Engineer: The target is a WD40 repeat-like protein from Rhizoctonia solani, possibly just one domain of it, and the binder is a nanobody.

Target sequence: MVVHEGHTDTINSVTFSPDGKSVVSGSDDNTVRMWNANSSSPIGEPLEGHSSYVQSVSYSPLGNLIASGSWDNTIRLWDPSTGQQSGDILKGDHTFFSVAFAPDAKLIASGGGSSYSPTGSAVQLWDVQTRKAALILT

Starting design: QVQLVESGGGLVQAGGSLRLSCVVSGSISKKPIMGWYRQAPGKQRELVAAINPAGITYYVDSVKGRFTISKDNAKKTVYLQMNSLKPEDTADYFCNLEEYGYYRTDVWGQGTQVTVSS

Predicted structure:
């Protein structure tokens, strides 16, 4: 089997680094990937760890973290300089359809849920430093 | 057009088991959420169980431990294994397909009757 440099399934989300020099993408191939914005070149290896589709990615305004939300009911944080997962996994009881860093980079907002969730579609806030849920907005 | 066809309902004694099947025909996206709902006479339709594309399942409390939702992607079929059936499980059971996104649509089957006698 030949492994290609690009994503092997649908790309669900893309965003720029805060300096505009790179792009991060999340895909149904369960990976997050980084790309040079000025070329077609990937940066490093795929970020692997999610066990299902990566639906949303966000880049910290500080440039030090990437967040990924997935159908595996987790949000993962990645260090873009090393390509490695950073800190603990943020675990939920529902799919994370959307993730976004706050402008001060201290919080991540997530949107998720489904028709089968007891709380419906919920917005959660997560403390980036502690990796813990800080507030649930319903 | 997407169509859902349920089968496997019937009359069963309390404590018995039934397996419902829901066959999906037509074109569907890669990210359907499939579910089983039920409606007893005079009641609102209620969710029984759901399964997402990652295989993660949800159950209403009254069926946990007794019912199991599963899917076979190759056969485009979703199953509801119902064990330890009780008379209060008597209802029409409906298969549902939801797609996530801006153009979200619900598709429903015609239903299959389950009657549990004491």
């Amino acid at each position: 089997m030949v492994v290609h440099e690009g994503h092997t399934d649908t790309i669900n989300s893309v965003t720029f680094s805060p300096d505009g020099k790179s792009v991060v993408s999340g895909s149904d191939d369960n990976t997050v990937r980084m790309w040079n914005a000025n070329s077609s070149s990937p940066i490093g290896e795929p970020l692997e760890g999610h066990s299902s589709y990566v639906q949303s990615v966000s880049y910290s305004p500080l440039g030090n973290l990437i967040a990924s939300g997935s159908w595996d009911n987790t949000i993962r944080l990645w260090d873009p300089s090393t390509g490695q997962q950073s800190g603990d996994i943020l675990k939920g009881d529902h799919t994370f359809f959307s993730v976004a860093f706050a402008p001060d980079a201290k919080l991540i907002a997530s949107g998720g849920g489904s028709s089968y969730s007891p709380t419906g579609s919920a917005v959660q806030l997560w403390d980036v430093q502690t990796r813990k849920a800080a507030l649930i907005l319903t | 057009q997407v169509q859902l066809v349920e089968s496997g309902g019937g009359l069963v004694q309390a404590g018995g088991s039934l397996r419902l099947s829901c066959v999906v025909s037509g074109s569907i996206s890669k990210k359907p959420i499939m579910g089983w709902y039920r409606q007893a006479p005079g009641k609102q339709r209620e969710l029984v169980a759901a399964i997402n594309p990652a295989g993660i399942t949800y159950y209403v409390d009254s069926v946990k431990g007794r019912f199991t939702i599963s899917k076979d992607n190759a056969k485009k079929t979703v199953y509801l294994q119902m064990n330890s059936l009780k008379p209060e499980d008597t209802a029409d059971y409906f298969c549902n397909l939801e797609e996530y996104g801006y153009y979200r649509t619900d598709v429903w089957g015609q239903g299959t009757q389950v009657t549990v006698s004491s």

How does the nanobody sit?

Analyst: Every structure and outcome here is computed, and none is measured. Numbering is sequential along each chain rather than by an antibody scheme.

In CDR1, Lys30 and Lys31 form salt bridges with target Asp9 and Asp28, respectively. Lys31 also hydrogen bonds to target Asn12 and Gln55 and lies against Tyr53 and Trp71. The binder's Ile33, Leu47, Ala50 and Tyr58 gather around target Tyr116. In CDR2, Pro53 rests on target Tyr53 and Trp71, and Ile56 on Asp72 and Asn73. In CDR3, Glu98 hydrogen bonds to target Ser115, while Tyr100 meets Trp71 and Phe97.

Engineer: What does Tyr100→Ile do in CDR3?

Analyst: It scores level with the parent sequence, which stays in place. Isoleucine keeps the contact with target Phe97 and trades Trp71 for Ser114. An aromatic ring seems dispensable here when a sizeable hydrophobic side chain replaces it.

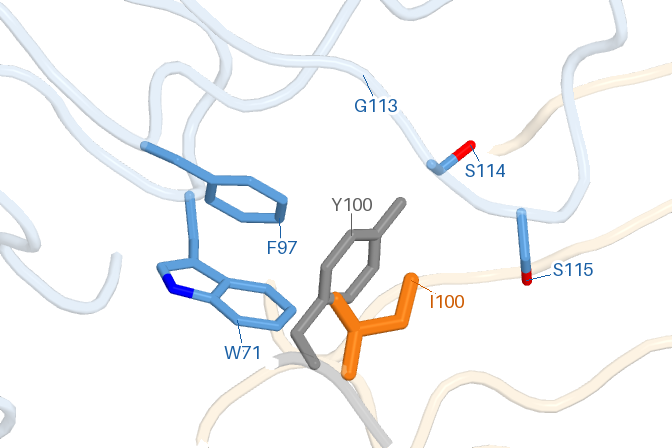
Tyr100→Ile near target Trp71, Phe97 and Ser114, with the old side chain gray, the new one orange and target residues blue. The close-ups each come from a single predicted structure, whose polar contacts are dashed; the text follows the consensus of the predictions, so the two can differ.

Engineer: And Lys31→Arg in CDR1 with Tyr58→Val in CDR2?

Analyst: Predicted affinity is lower, so neither is kept. Lys31 pairs with target Asp28 in the parent sequence, and Tyr58 lies against Tyr116 and Pro118. Arginine preserves the charge and valine is smaller than tyrosine, but the variant has no reliable placement, so its contacts offer no explanation.

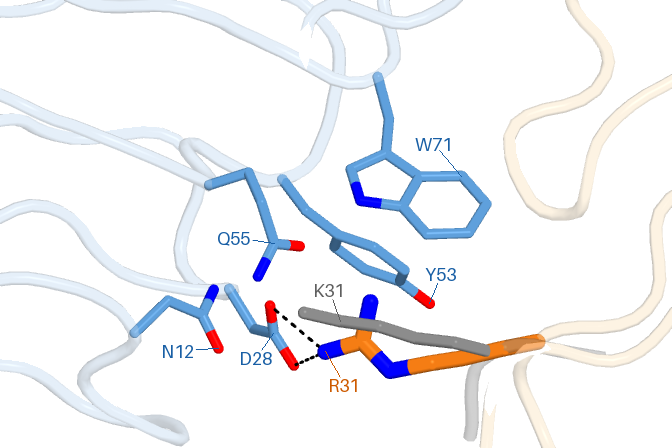
Lys31→Arg among target Asn12, Asp28, Tyr53, Gln55 and Trp71.

Engineer: What about Pro53→Gly, Ala54→Met and Tyr58→Glu in CDR2, plus Tyr100→Ala?

Analyst: That variant scores below the parent sequence and is dropped. Its position on the target is uncertain. The edits remove rings that rest on target Tyr53, Trp71, Phe97 and Tyr116, and enlarge a residue that only grazes Ser52 and Trp71. Lost hydrophobic surface is a plausible cause, though no single edit can be blamed.

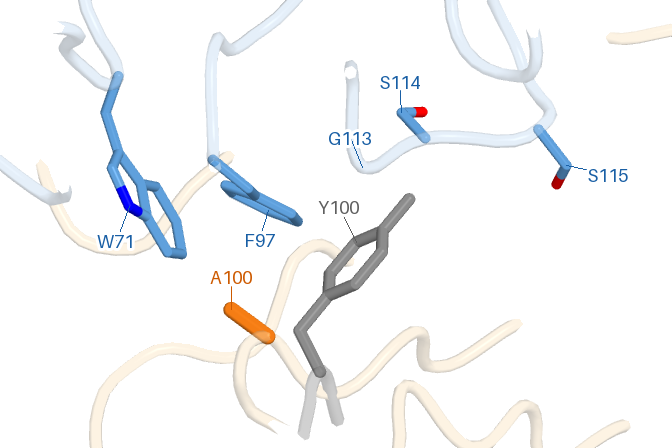
Tyr100→Ala beside target Trp71 and Phe97.

Engineer: How do Ile56→Leu in CDR2 and Asn96→Arg in CDR3 fare?

Analyst: Predicted affinity is essentially unchanged, and the parent sequence stands. Leucine, an isomer of isoleucine, covers the same target residues, Asp72 and Asn73. Neither asparagine nor arginine at binder position 96 makes a lasting contact.

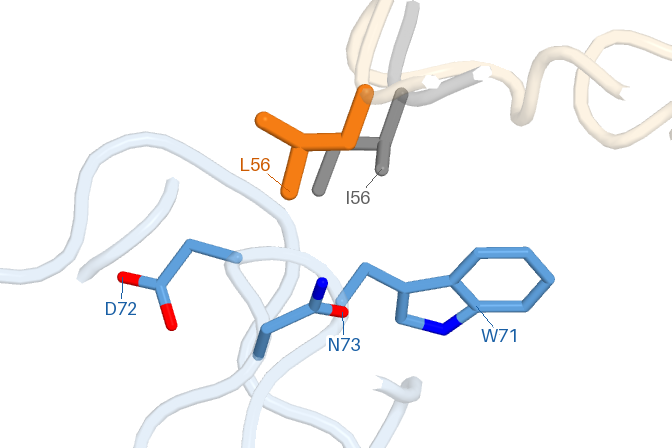
Ile56→Leu next to target Trp71, Asp72 and Asn73.

Engineer: Suppose CDR2 takes Asn52→Thr, Ala54→Phe and Ile56→Asn, and CDR3 takes Tyr100→Phe.

Analyst: The combination scores below the parent sequence and is set aside. No dependable binding arrangement emerges. Binder Asn52 and Ala54 originally just brush target Trp71, so branching or bulk might crowd it, while Ile56→Asn gives up nonpolar surface against Asp72 and Asn73. Tyr100→Phe removes only a hydroxyl. Their effects cannot be separated.

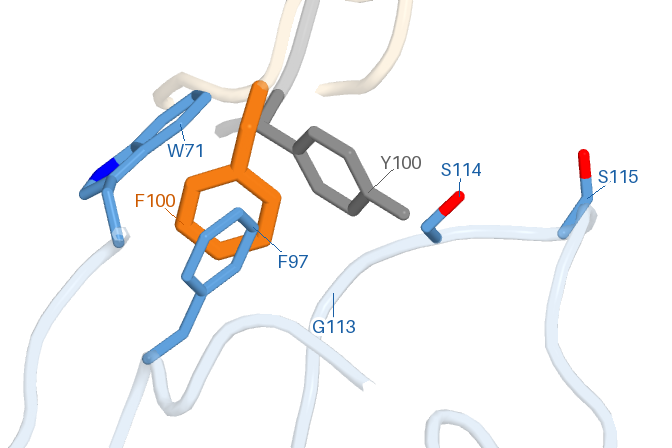
Tyr100→Phe close to target Trp71 and Phe97.

Engineer: And Asn52→Leu together with Glu98→Asp, Tyr100→Leu and Arg104→Asn in CDR3?

Analyst: These give lower predicted affinity and are not retained. In the parent sequence, Glu98 hydrogen bonds to target Ser115, Arg104 skims that serine, and Asn52 and Tyr100 border Trp71. The model cannot place the variant with confidence, leaving the cause open.

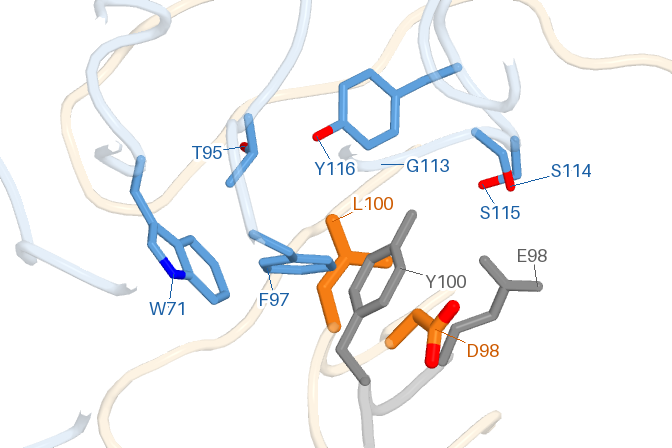
Tyr100→Leu and Glu98→Asp near target Trp71, Phe97 and Ser115.

Engineer: What happens with Lys31→Arg and the CDR3 edit Glu99→Asp?

Analyst: Predicted affinity is higher, and this becomes the parent sequence. Arginine keeps lysine's salt bridge to target Asp28, its hydrogen bonds to Asn12 and Gln55, and its contact with Tyr53 and Trp71. Position 99 has no persistent contact either way, but the backbone of binder Gly35 gains a hydrogen bond to target Tyr116.

Arginine's flat, charged tip may suit an acid flanked by aromatic rings. Still, it also appears in the lower-scoring variant with Tyr58→Val, so the credit belongs to this pair.

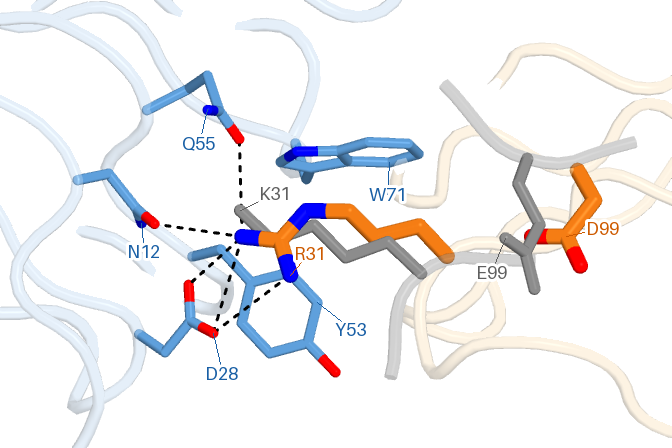
Lys31→Arg and Glu99→Asp, shown with target Asn12, Asp28, Tyr53, Gln55 and Trp71.

Engineer: From there, what does Asn96→Leu do?

Analyst: It scores about the same and is not adopted. In this parent sequence, Asn96 hydrogen bonds to target Tyr116 through both backbone and side chain. Leucine makes only glancing contact, and the backbone bonds from binder Ile33 and Gly35 to Tyr116 vanish too. Those bonds apparently count for little, or something offsets their loss.

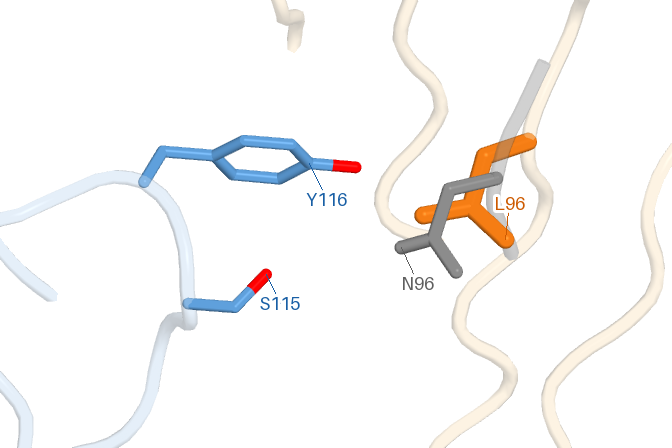
Asn96→Leu alongside target Ser115 and Tyr116.

Engineer: How about Asn52→Gln with Tyr58→Arg, both in CDR2?

Analyst: This pair scores above the parent sequence and is carried forward. Glutamine keeps asparagine's hydrogen bond to the backbone of target Trp71 and, being longer, also reaches Asn73. Arg58 gives up tyrosine's bond to Asn73 but bonds to the Tyr116 backbone and lies against Pro118. Binder Ile33 loses its backbone bond to Tyr116. The longer polar reach may help, though either edit could be responsible.

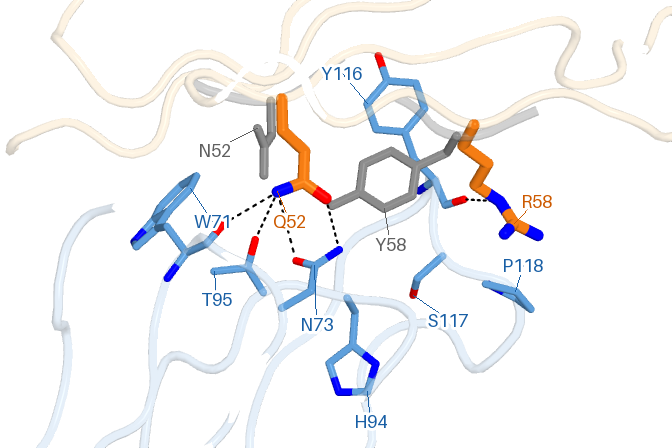
Tyr58→Arg and Asn52→Gln near target Trp71, Asn73, Tyr116 and Pro118.

Engineer: And Asn96→Tyr?

Analyst: Predicted affinity holds steady, so Asn96 stays. Tyrosine keeps the backbone bond and packing with target Tyr116 but lacks asparagine's side-chain bond. Binder Glu98 and Tyr100 pick up contacts with target Ser114, while Arg58 leaves Pro118. Position 96 seems tolerant, since arginine, leucine and tyrosine all make little difference.

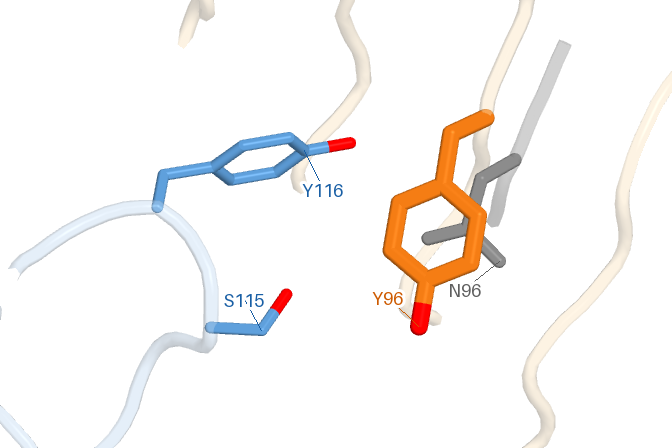
Asn96→Tyr by target Ser115 and Tyr116.

Engineer: What comes of Pro32→Ala in CDR1, Ile56→Leu and Arg58→Val in CDR2, and Tyr103→Pro in CDR3?

Analyst: Together they give higher predicted affinity and form the new parent sequence. Leu56 touches target Asn73 as well as Asp72. Val58 sits against target Tyr116, replacing arginine's backbone bond and Pro118 contact, and binder Gln52 loses its bond to Asn73.

Positions 32 and 103 have no steady contact before or after, but removing or adding proline could alter loop shape. No edit is isolated, and valine's earlier appearance in a lower-scoring variant suggests that context matters.

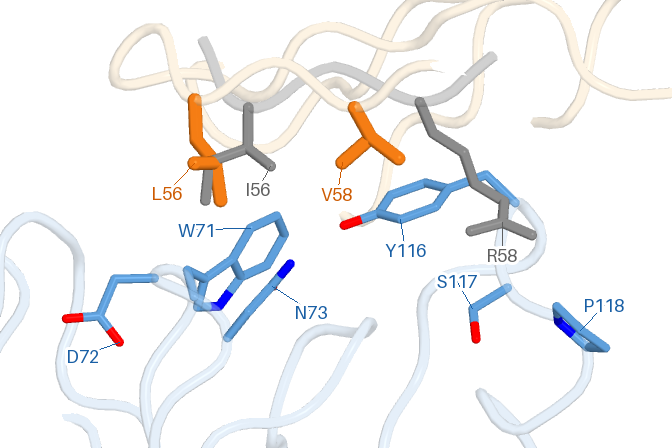
Ile56→Leu and Arg58→Val with target Asp72, Asn73, Tyr116 and Pro118.

Engineer: What about Lys30→Glu in CDR1 with Tyr100→Leu?

Analyst: The variant scores far below the parent sequence and is discarded. Lys30 bridges to target Asp9 and Asp28, whereas glutamate keeps only the backbone bond to Tyr53 and brings negative charge near those acids. Leu100 retains target Trp71 and Phe97 and adds Gly113 and Ser114, and binder Gln52 regains Asn73. Charge reversal is the likelier cause, given that isoleucine is tolerated at 100, though the pair is not separated.

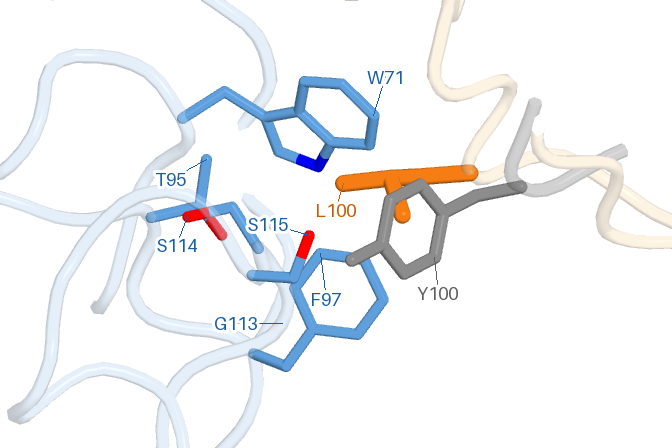
Tyr100→Leu beside target Trp71, Phe97, Gly113 and Ser114.

Engineer: And restoring two starting residues, with Arg31→Lys and Gln52→Asn?

Analyst: Predicted affinity is much lower, so Arg31 and Gln52 remain. Lysine keeps arginine's partners and even adds target Gln55. Asparagine still bonds to the Trp71 backbone but loses the hydrogen bond and packing that glutamine now has with target Tyr116. Binder Glu98 also loses its bond to the Ser115 backbone. The contacts point toward glutamine's reach, but arginine may contribute as well.

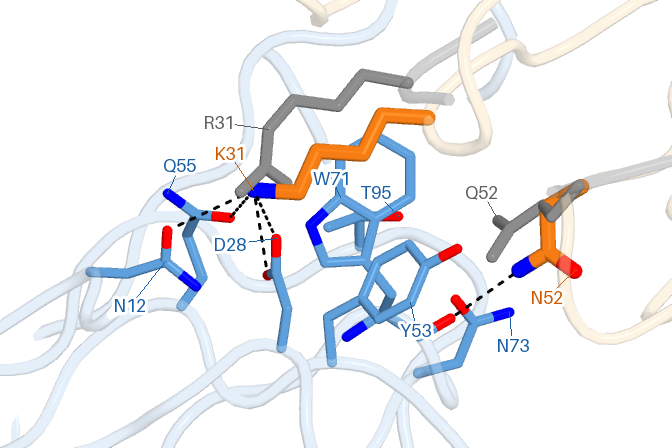
Arg31→Lys and Gln52→Asn near target Asp28, Tyr53, Trp71 and Asn73.

Engineer: What does Glu98→Asp do alone?

Analyst: It scores on a par with the parent sequence, which keeps Glu98. Both acids hydrogen bond to the side chain and backbone of target Ser115, so the shorter one evidently reaches well enough.

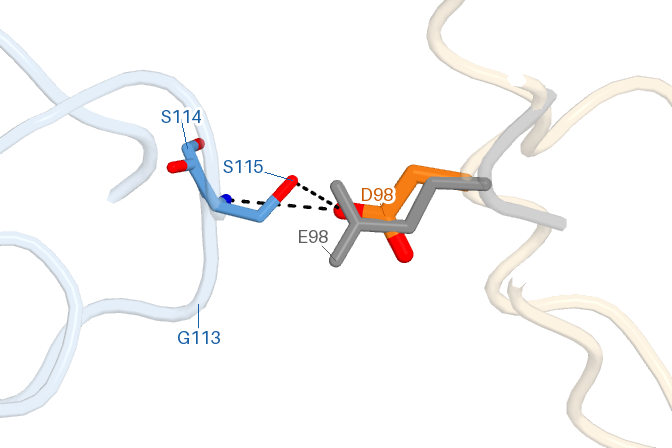
Glu98→Asp next to target Ser114 and Ser115.

Engineer: And Gly55→Asp in CDR2?

Analyst: It scores above the parent sequence and is kept. Neither residue makes steady contact with the target, but binder Gln52 recovers its hydrogen bond to target Asn73. Aspartate may favor a loop shape that positions Gln52, although direct contacts do not explain the gain.

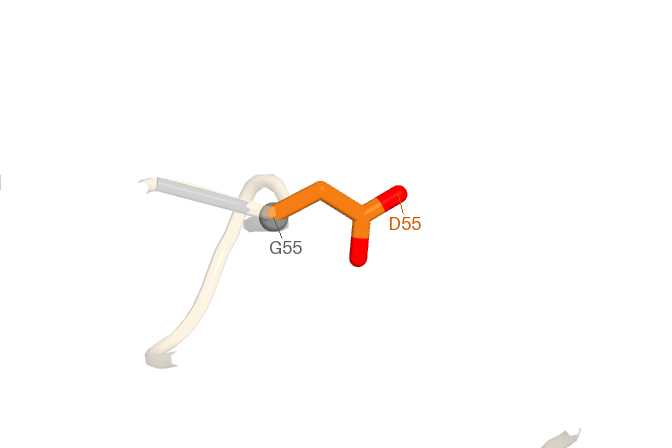
Gly55→Asp, with no target residue close enough to be drawn.

Engineer: What about Pro53→Arg in the same loop?

Analyst: Predicted affinity is far lower, and proline stays. Its ring nestles against target Tyr53 and Trp71, while arginine only grazes Tyr53. Binder Gln52 also loses its hydrogen bond to target Tyr116. Proline probably supplies both a compact nonpolar surface and a backbone constraint, which fits the lower-scoring variant containing glycine here too.

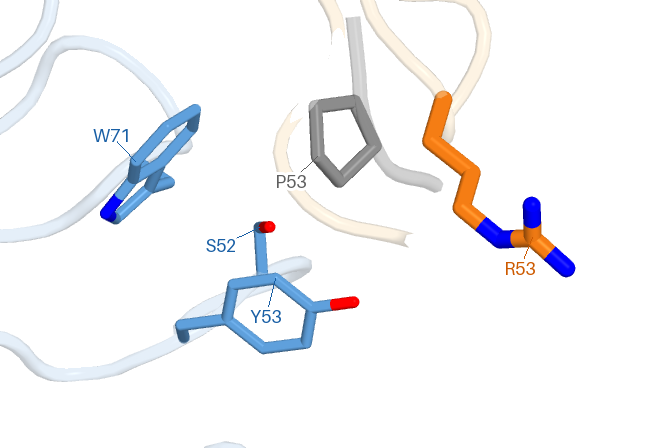
Pro53→Arg facing target Ser52, Tyr53 and Trp71.

Engineer: Which design is best overall?

Analyst: The one carrying Lys31→Arg, Pro32→Ala, Asn52→Gln, Gly55→Asp, Ile56→Leu, Tyr58→Val, Glu99→Asp and Tyr103→Pro. It scores far above the starting design, and its interface is predicted with confidence.

Final design: QVQLVESGGGLVQAGGSLRLSCVVSGSISKRAIMGWYRQAPGKQRELVAAIQPADLTVYVDSVKGRFTISKDNAKKTVYLQMNSLKPEDTADYFCNLEDYGYPRTDVWGQGTQVTVSS

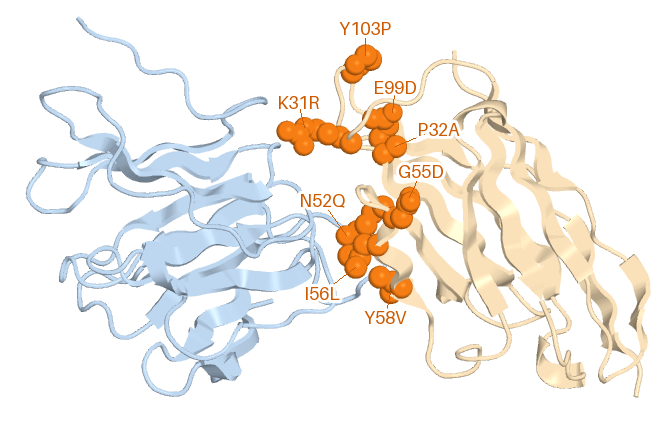
The whole final complex, with the target pale blue, the binder pale orange and side chains that differ from the start as orange spheres.

Engineer: So what does this target want from a binder?

Analyst: The predictions favor positive charge in CDR1, with Lys30 facing target Asp9 and Asp28, and Arg31 pairing with Asp28 beside Tyr53 and Trp71. They favor compact Pro53 against those same rings, and a long polar Gln52 linking target Trp71, Asn73 and Tyr116. The binder's Ile33, Tyr37, Leu47, Ala50 and Val58 give target Tyr116 largely nonpolar surroundings, while Leu56 rests on Asp72.

In CDR3, either acid at 98 serves target Ser115, and a sizeable hydrophobic side chain at 100 suits Phe97. Position 96 is permissive, and Asp55 appears to help indirectly.

The predictions argue most clearly against replacing Pro53 with arginine and against restoring Lys31 and Asn52 together. An acid at 30, facing the target's aspartates, also looks like something to avoid.